Side-chain swaps in an antibody Fv against Actinodefensin-associated protein B

A methionine, with its flexible, sulfur-bearing side chain, lay on a strand at the modelled binding site of Actinodefensin-associated protein B from Actinomycetes. Neighbouring strands, loops and helices completed the surface facing the antibody. All structures and binding effects described here were computed, not measured.

Target sequence: MSTVKLAPQVTLTRLTYGGAVLMNGVNLAIAECDEAQTVAIDELLAGGVLEGQLAQVLIAAGWVVMSDAG

Starting design: VH: EVQLVQSGAEVKKPGASVKVSCKASGYTFILAAIHWVRQAPGQGLEWIGGIIPIRGITKYRQKFQGRVTMTADTSTSTVYMELSSLRSEDTAVYYCARSMKSKIPPYNSVTLDVWGQGTLVTVSS VL: DVQVTQSPSSLSASVGDRVTITCRSSQSLLDSLGTNHLSWYLHKPGKAPQLLIYEASSRASGVPDRFSGSGSGTDFTLTISSLQPEDFATYYCMQSFSPSLTFGQGTKVEIK

Computed backbone of the complex, before any changes:
């Protein structure tokens, strides 16, 4: 069963007013996620569906990586 | 209106340190990285490093590692760059610049869309 | 680090001329989403640098349409279709594909 996790250099920080930021500690890129995107990311990281444009973008852009968690 | 306003010119002797400030306004300070770029007389632009204020995450160009420290004060929306062990070749105009925010869908990239006015640092005996 | 090299280092031109500046990268700047991590800046003495083009071909807000960017991968071009008096400046490309940002050496555009 394949899951995804944040890439090793990436931190997700939740914001007090809702939403979150993804931060890349290697190149200092930042992406702001709205509340809907944050929920989708949380579901993805909890072993949810790997489909859809958001999941594809996050994997392709290197925010998340595939993990084979036995 | 997004603005970055830097502290004034500095004159330093070799071996000293300099601390330049960059005060941000017109956007949510913690949601964008600030980078520092310098230009020595007759030279091109040289990236020094950057900081993500919300977590204080820093990255420095290798040649500056050990001599540069970047910090952020979120209560004043201000970033600082301190460069130590100054030499004459550190004479330059120092700029802070904001990284352009990612659009939806989020991108993992950096572009410097707003720049401060620059701070001249002169290192001379 | 990824290196970017501009050509020419300087050029002389008249108002109204078409100007072309190239930037070549030591490795591809194109990511798996099809985004080129290459931007162009204008810099005049005594002024802050100004973003002109991001992602190789997108004009930044407020930049006149005489400025255009093109190219992909390793070879990129900035074109000024009709040079204006305010366009005499030094132009820089910057790659942001690697963790360390690097600028080209600059192209000085001077009055002929």
């Amino acid at each position: 069963m394949s899951t995804v996790k944040l890439a090793p250099q990436v931190t997700l920080t939740r914001l007090t007013y809702g939403g979150a930021v993804l931060m890349n500690g290697v190149n200092l890129a930042i992406a702001e996620c709205d509340e809907a995107q944050t929920v989708a990311i949380d579901e993805l990281l909890a072993g949810g569906v790997l489909e859809g444009q958001l999941a594809q973008v996050l994997i392709a852009a290197g925010w998340v990586v595939m993990s084979d968690a036995g | 209106e997004v603005q970055l306003v830097q502290s004034g010119a500095e004159v330093k002797k070799p071996g000293a340190s300099v601390k330049v400030s960059c005060k941000a306004s017109g956007y949510t300070f913690i949601l964008a990285a600030i980078h520092w770029v310098r230009q020595a007389p007759g030279q091109g632009l040289e990236w020094i490093g950057g900081i993500i204020p919300i977590r204080g995450i820093t990255k420095y160009r290798q040649k500056f590692q050990g001599r540069v420290t970047m910090t952020a004060d979120t209560s004043t929306s201000t970033v600082y760059m301190e460069l130590s062990s100054l030499r004459s070749e550190d004479t330059a105009v120092y700029y802070c610049a904001r990284s352009m925010k990612s659009k939806i869908p989020p991108y993992n990239s950096v572009t410097l869309d707003v720049w401060g006015q620059g701070t001249l640092v002169t290192v001379s005996s | 680090d990824v290196q970017v090299t501009q050509s020419p280092s300087s050029l002389s031109a008249s108002v109204g001329d078409r100007v072309t500046i190239t930037c070549r990268s030591s490795q591809s700047l194109l990511d798996s989403l099809g985004t080129n991590h290459l931007s162009w800046y204008l810099h005049k003495p005594g002024k802050a640098p100004q973003l002109l083009i991001y992602e190789a071909s997108s004009r930044a807000s407020g930049v006149p349409d005489r400025f255009s960017g093109s190219g992909s991968g390793t070879d990129f071009t900035l074109t000024i279709s009709s040079l204006q008096p305010e366009d005499f400046a030094t132009y820089y490309c910057m790659q942001s594909f690697s963790p360390s940002l690097t600028f080209g050496q600059g192209t000085k555009v001077e009055i002929k």

Numbering runs sequentially along each chain, and antibody residues are marked VH or VL. At the start, CDR-H2 covered that methionine, target Met23, while CDR-H3 reached from the strands to the helices.

The first variant combined VH I54L with VH Y107G and made for a better predicted binder. VH Leu54 kept the isoleucine's contact with target Met23 and also reached Thr13, perhaps because leucine branches farther from the backbone. VH residue 107 only grazed the target in either form. VH Pro106 lost contact with target Ala31, and VH Asn108 lost its hydrogen bond to target Asn24. Neither swap could be credited alone, and both were carried forward.

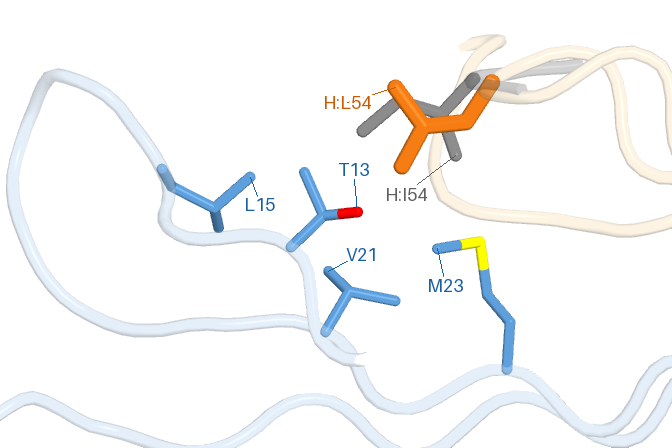
VH I54L is shown with the old side chain in gray, the new one in orange and target Thr13, Leu15, Val21 and Met23 in blue. These views use one predicted model apiece and draw its polar contacts as dashes; the text counts only contacts that most of the models share.

With VH L31K and VH G50R, predicted binding fell sharply. VH Leu31 had skimmed target Val21, Ile30 and Glu32, and VH Gly50 had skimmed target Leu28. The variant could not be placed reliably on the target. Long, charged side chains may have suited this mostly nonpolar surface poorly, but either swap could have been responsible.

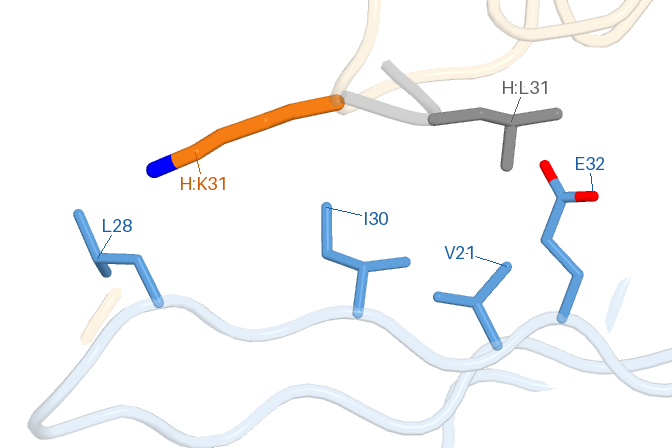
VH L31K is shown with target Val21, Leu28, Ile30 and Glu32.

In the VH N108T variant, modelled binding was about as strong as in the best design so far. The CDR-H3 asparagine had hydrogen-bonded to the backbone of target Ala61, whereas threonine rested against Ala61 and Trp63. Packing may have made up for the lost bond. The swap was not kept.

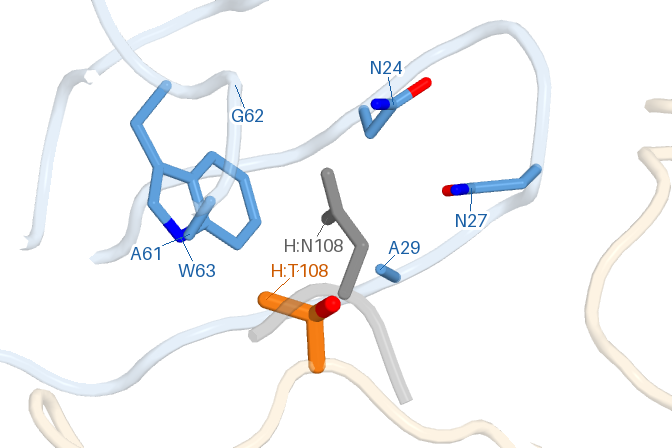
VH N108T is shown with target Asn24, Asn27, Ala61 and Trp63.

VL S32F, in CDR-L1, was predicted to disfavor binding. The serine had formed a hydrogen bond with the backbone of target Ala60. Phenylalanine leaned on the same residue, but it has no hydroxyl, and its bulky ring was apparently a poor exchange.

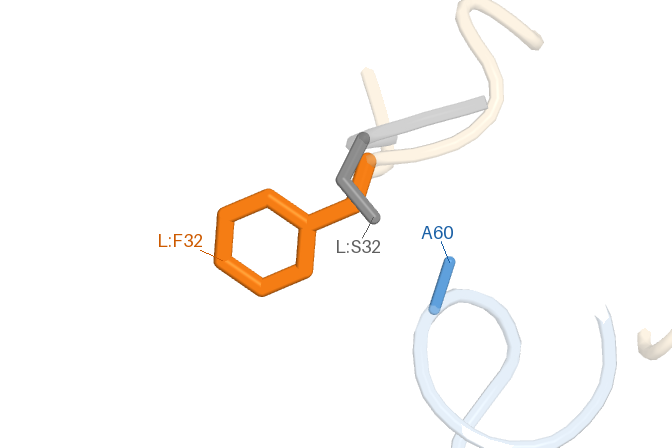
VL S32F is shown with target Ala60.

VH V110M left the predicted stability of the complex about unchanged. Methionine kept the valine's contact with target Ala29 and extended to Leu28. VL Pro99 also met target Asn27, but VH Asn108 lost its hydrogen bond to target Ala61. Gains and losses may have cancelled, and valine stayed.

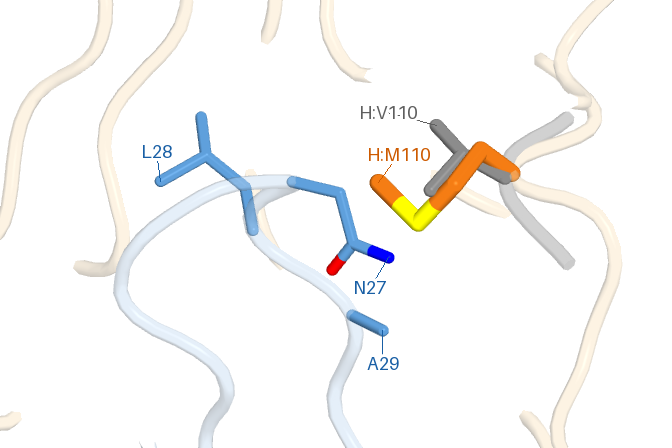
VH V110M is shown with target Asn27, Leu28 and Ala29.

VL P99L made for a worse predicted binder. Both side chains sat against Val26 in a target loop, so the contacts did not explain the decline.

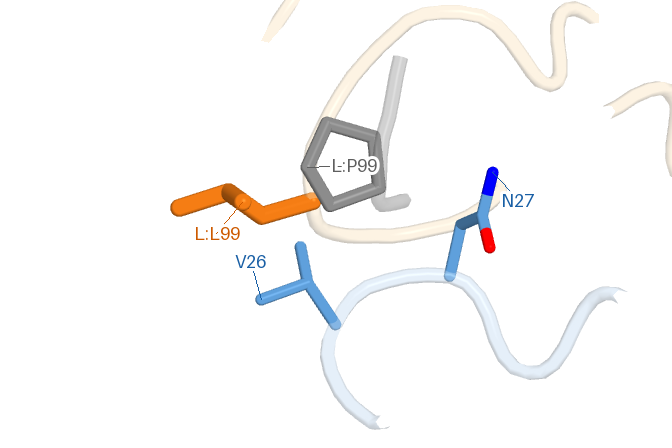
VL P99L is shown with target Val26 and Asn27.

Pairing VH G107Y with VH V110L brought little change in computed binding. The restored tyrosine found no consistent partner, and leucine traded the valine's contact with target Ala29 for a light brush with Asn27 and Leu28. The hydrogen bond from VH Asn108 to target Ala61 disappeared, as did the contact between VL Leu33 and target Val57. Why these losses cost so little was unclear. The pair was set aside.

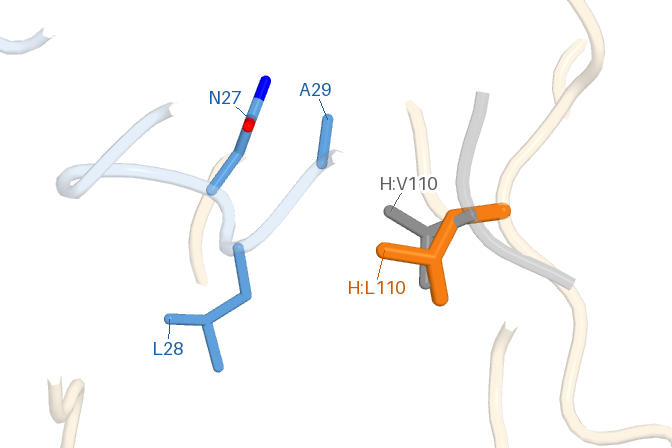
VH V110L is shown with target Asn27, Leu28 and Ala29.

With VH V110L alone, predicted binding was about as strong as in the best design so far. Leucine again left target Ala29 to graze Asn27 and Leu28, and VH Asn108 again lost its hydrogen bond. Comparison with the preceding variant suggested that the choice of glycine or tyrosine at VH 107 mattered little, at least alongside this leucine. Valine was retained.

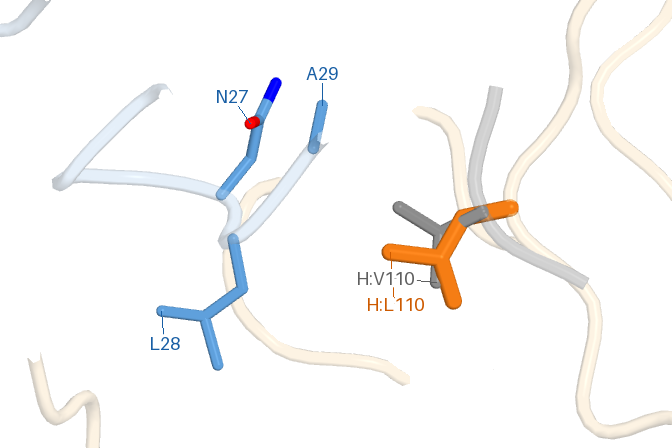
VH V110L is drawn beside target Asn27, Leu28 and Ala29.

VH N108H together with VL P99A disfavored binding in the model. Histidine lay against target Trp63 and gave up the asparagine's hydrogen bond to Ala61, while alanine preserved the proline's contact with target Val26. The lost bond alone seemed an insufficient reason, since other variants had tolerated its absence. The histidine's bulk or a looser CDR-L3 might have contributed.

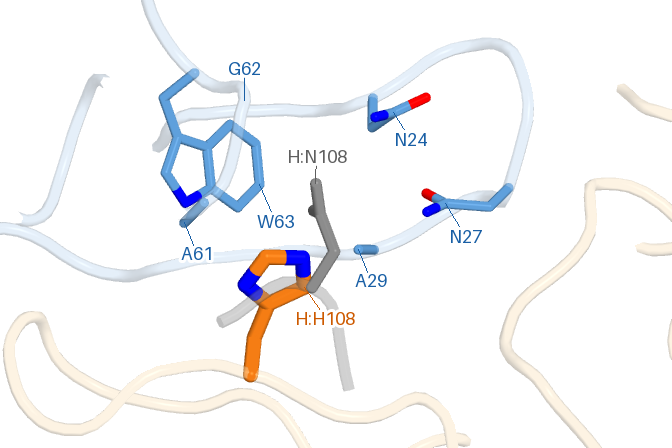
VH N108H is shown with target Asn24, Asn27, Ala61 and Trp63.

VH R55T was predicted to destabilize the complex greatly. This CDR-H2 arginine had both rested on target Met23 and hydrogen-bonded to Thr13. Threonine kept only the Met23 contact. Although it can form hydrogen bonds too, it was probably too short to reach the arginine's partner.

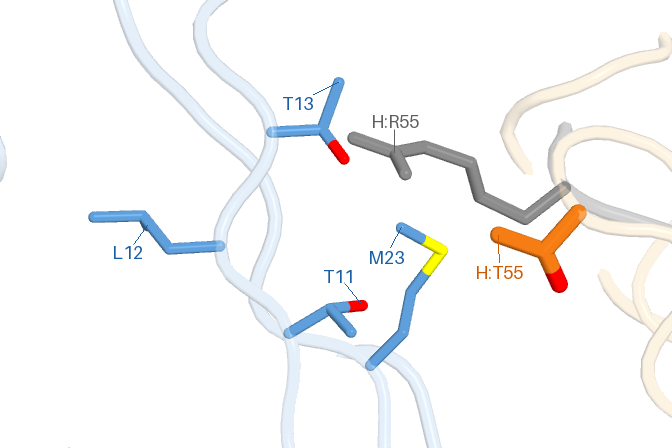
VH R55T is shown with target Thr11, Leu12, Thr13 and Met23.

VH I52S with VH K101F made for a far worse predicted binder. In the best design so far, VH Ile52 nestled among target Met23, Leu28 and Ile30, and VH Lys101 lay along target Ile30. No dependable arrangement emerged for the variant. Serine probably left the hydrophobic patch underfilled, and phenylalanine could not form the salt bridge to target Glu32 seen at the start, but their effects could not be separated.

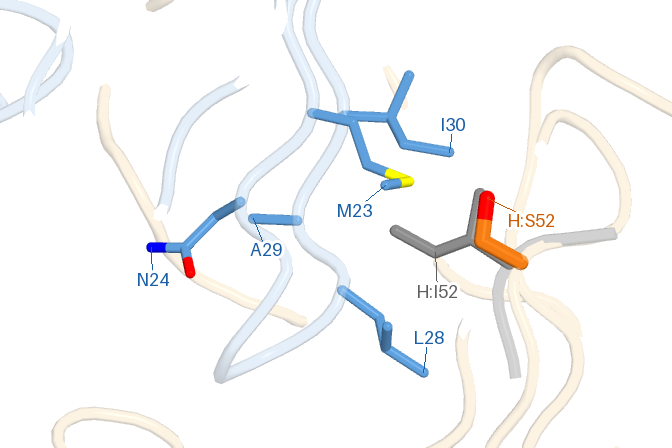
VH I52S is shown with target Met23, Leu28 and Ile30.

For VH V110I, predicted binding increased. Isoleucine stayed on target Ala29, and the changes appeared elsewhere. VH Pro106 gained contacts with target Leu22 and Cys33 and a backbone hydrogen bond to Trp63, while VL Ser32 lost its bond to target Ala60. Unlike methionine or leucine, isoleucine adds bulk while keeping valine's branch next to the backbone, which may have seated CDR-H3 more snugly. This variant became the best design so far.

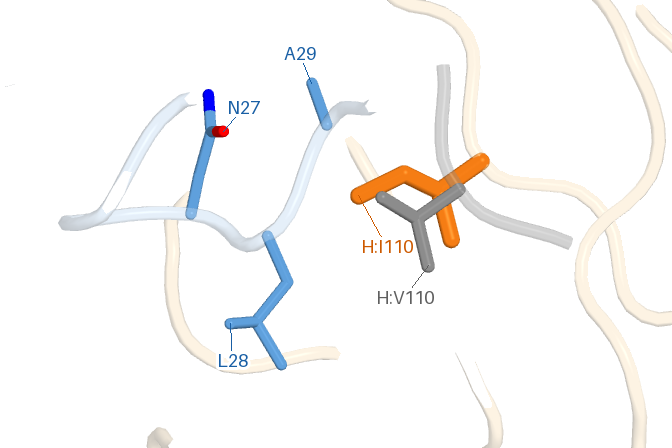
VH V110I is shown with target Asn27, Leu28 and Ala29.

In the VL S32L variant, expected binding roughly matched that of the best design so far. Leucine settled against target Ala60, which the serine by then only brushed. Unlike the earlier phenylalanine, it displaced no hydrogen bond, which may explain why it was tolerated. It was not carried forward.

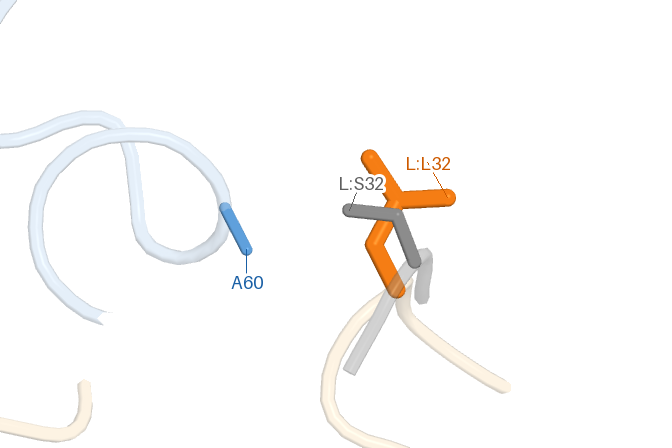
VL S32L is shown with target Ala60.

VH P106F, within CDR-H3, was predicted to favor binding. Phenylalanine retained the proline's contacts with target Leu22, Cys33 and Leu54 and the backbone hydrogen bond to Trp63. It left target Val57 but reached Ala31, Gln37 and Leu58. The larger ring probably filled more of the mainly hydrophobic space between strands and helices. Elsewhere, VL Leu33 gained contact with target Ala61, VH Asn108 lost its packing there, and VL Pro99 parted from target Asn27. The swap was kept.

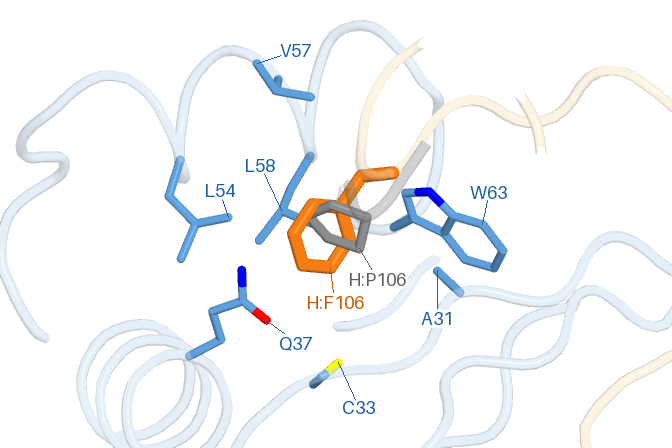
VH P106F is shown with target Ala31, Cys33, Gln37, Leu54, Val57, Leu58 and Trp63.

VH I52H strongly destabilized the modelled complex. Histidine touched target Met23, Leu28 and Ile30, just as isoleucine had. Target Leu28 lost VH His35 and gained VH Ile57, and VH Phe106 picked up target Val57. These shifts hardly explained so large a drop. A flat, polar ring was probably a poor match for this greasy patch.

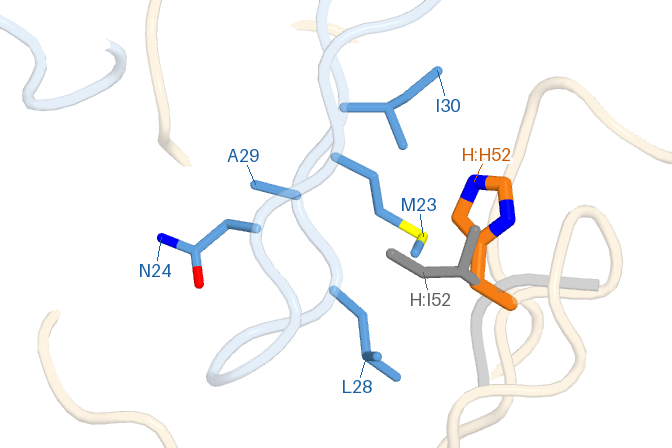
VH I52H is shown with target Met23, Leu28 and Ile30.

VH A32Y with VL P99W made for an essentially unchanged predicted binder. Tyrosine, like alanine, only skimmed target Ile30, and tryptophan, like proline, rested on target Val26. Neither large ring found a new partner, although VH Leu31 gained contact with target Leu15 and VH Lys101 with target Ile30. Neither swap was retained.

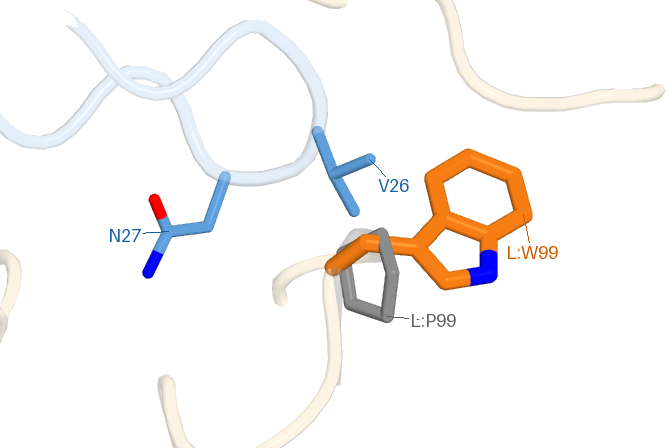
VL P99W is shown with target Val26 and Asn27.

The best design overall carried VH I54L, P106F, Y107G and V110I, with VL unchanged. It was predicted to bind far better than the start, and its interface was modelled with confidence.

Final design: VH: EVQLVQSGAEVKKPGASVKVSCKASGYTFILAAIHWVRQAPGQGLEWIGGIIPLRGITKYRQKFQGRVTMTADTSTSTVYMELSSLRSEDTAVYYCARSMKSKIPFGNSITLDVWGQGTLVTVSS VL: DVQVTQSPSSLSASVGDRVTITCRSSQSLLDSLGTNHLSWYLHKPGKAPQLLIYEASSRASGVPDRFSGSGSGTDFTLTISSLQPEDFATYYCMQSFSPSLTFGQGTKVEIK

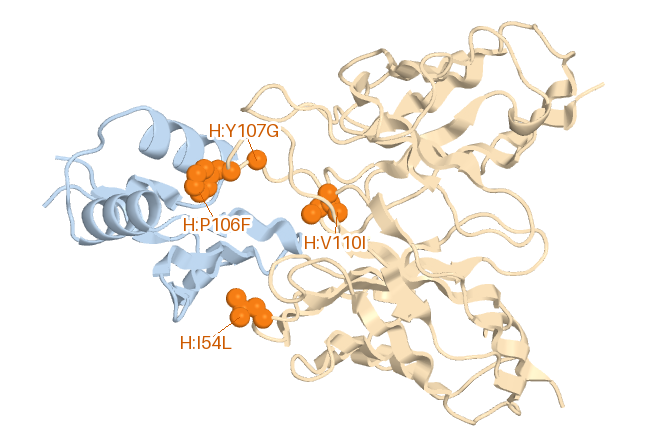
The final complex is shown with the target in pale blue, the antibody in pale orange and the side chains that differ from the start as orange spheres.

Taken together, the predictions favored an interface carried by CDR-H2 and CDR-H3. In CDR-H2 they favored a branched, nonpolar isoleucine at VH 52 against target Met23, Leu28 and Ile30, and a long hydrogen-bond donor, arginine, at VH 55 to reach target Thr13. In CDR-H3 they favored an aromatic ring at VH 106 between the strands and helices, and isoleucine at VH 110 over target Ala29. VH Leu54 and Gly107 were favored as a pair. VH Lys101 formed a salt bridge with target Glu32 in the final model, though its contribution was never isolated, and VH 108 accepted asparagine or threonine.

No VL swap improved predicted binding, which supported keeping VL Ser32 and Pro99. Above all, the predictions argued against a polar residue at VH 52, a short side chain at VH 55, and positive charges introduced together at VH 31 and 50.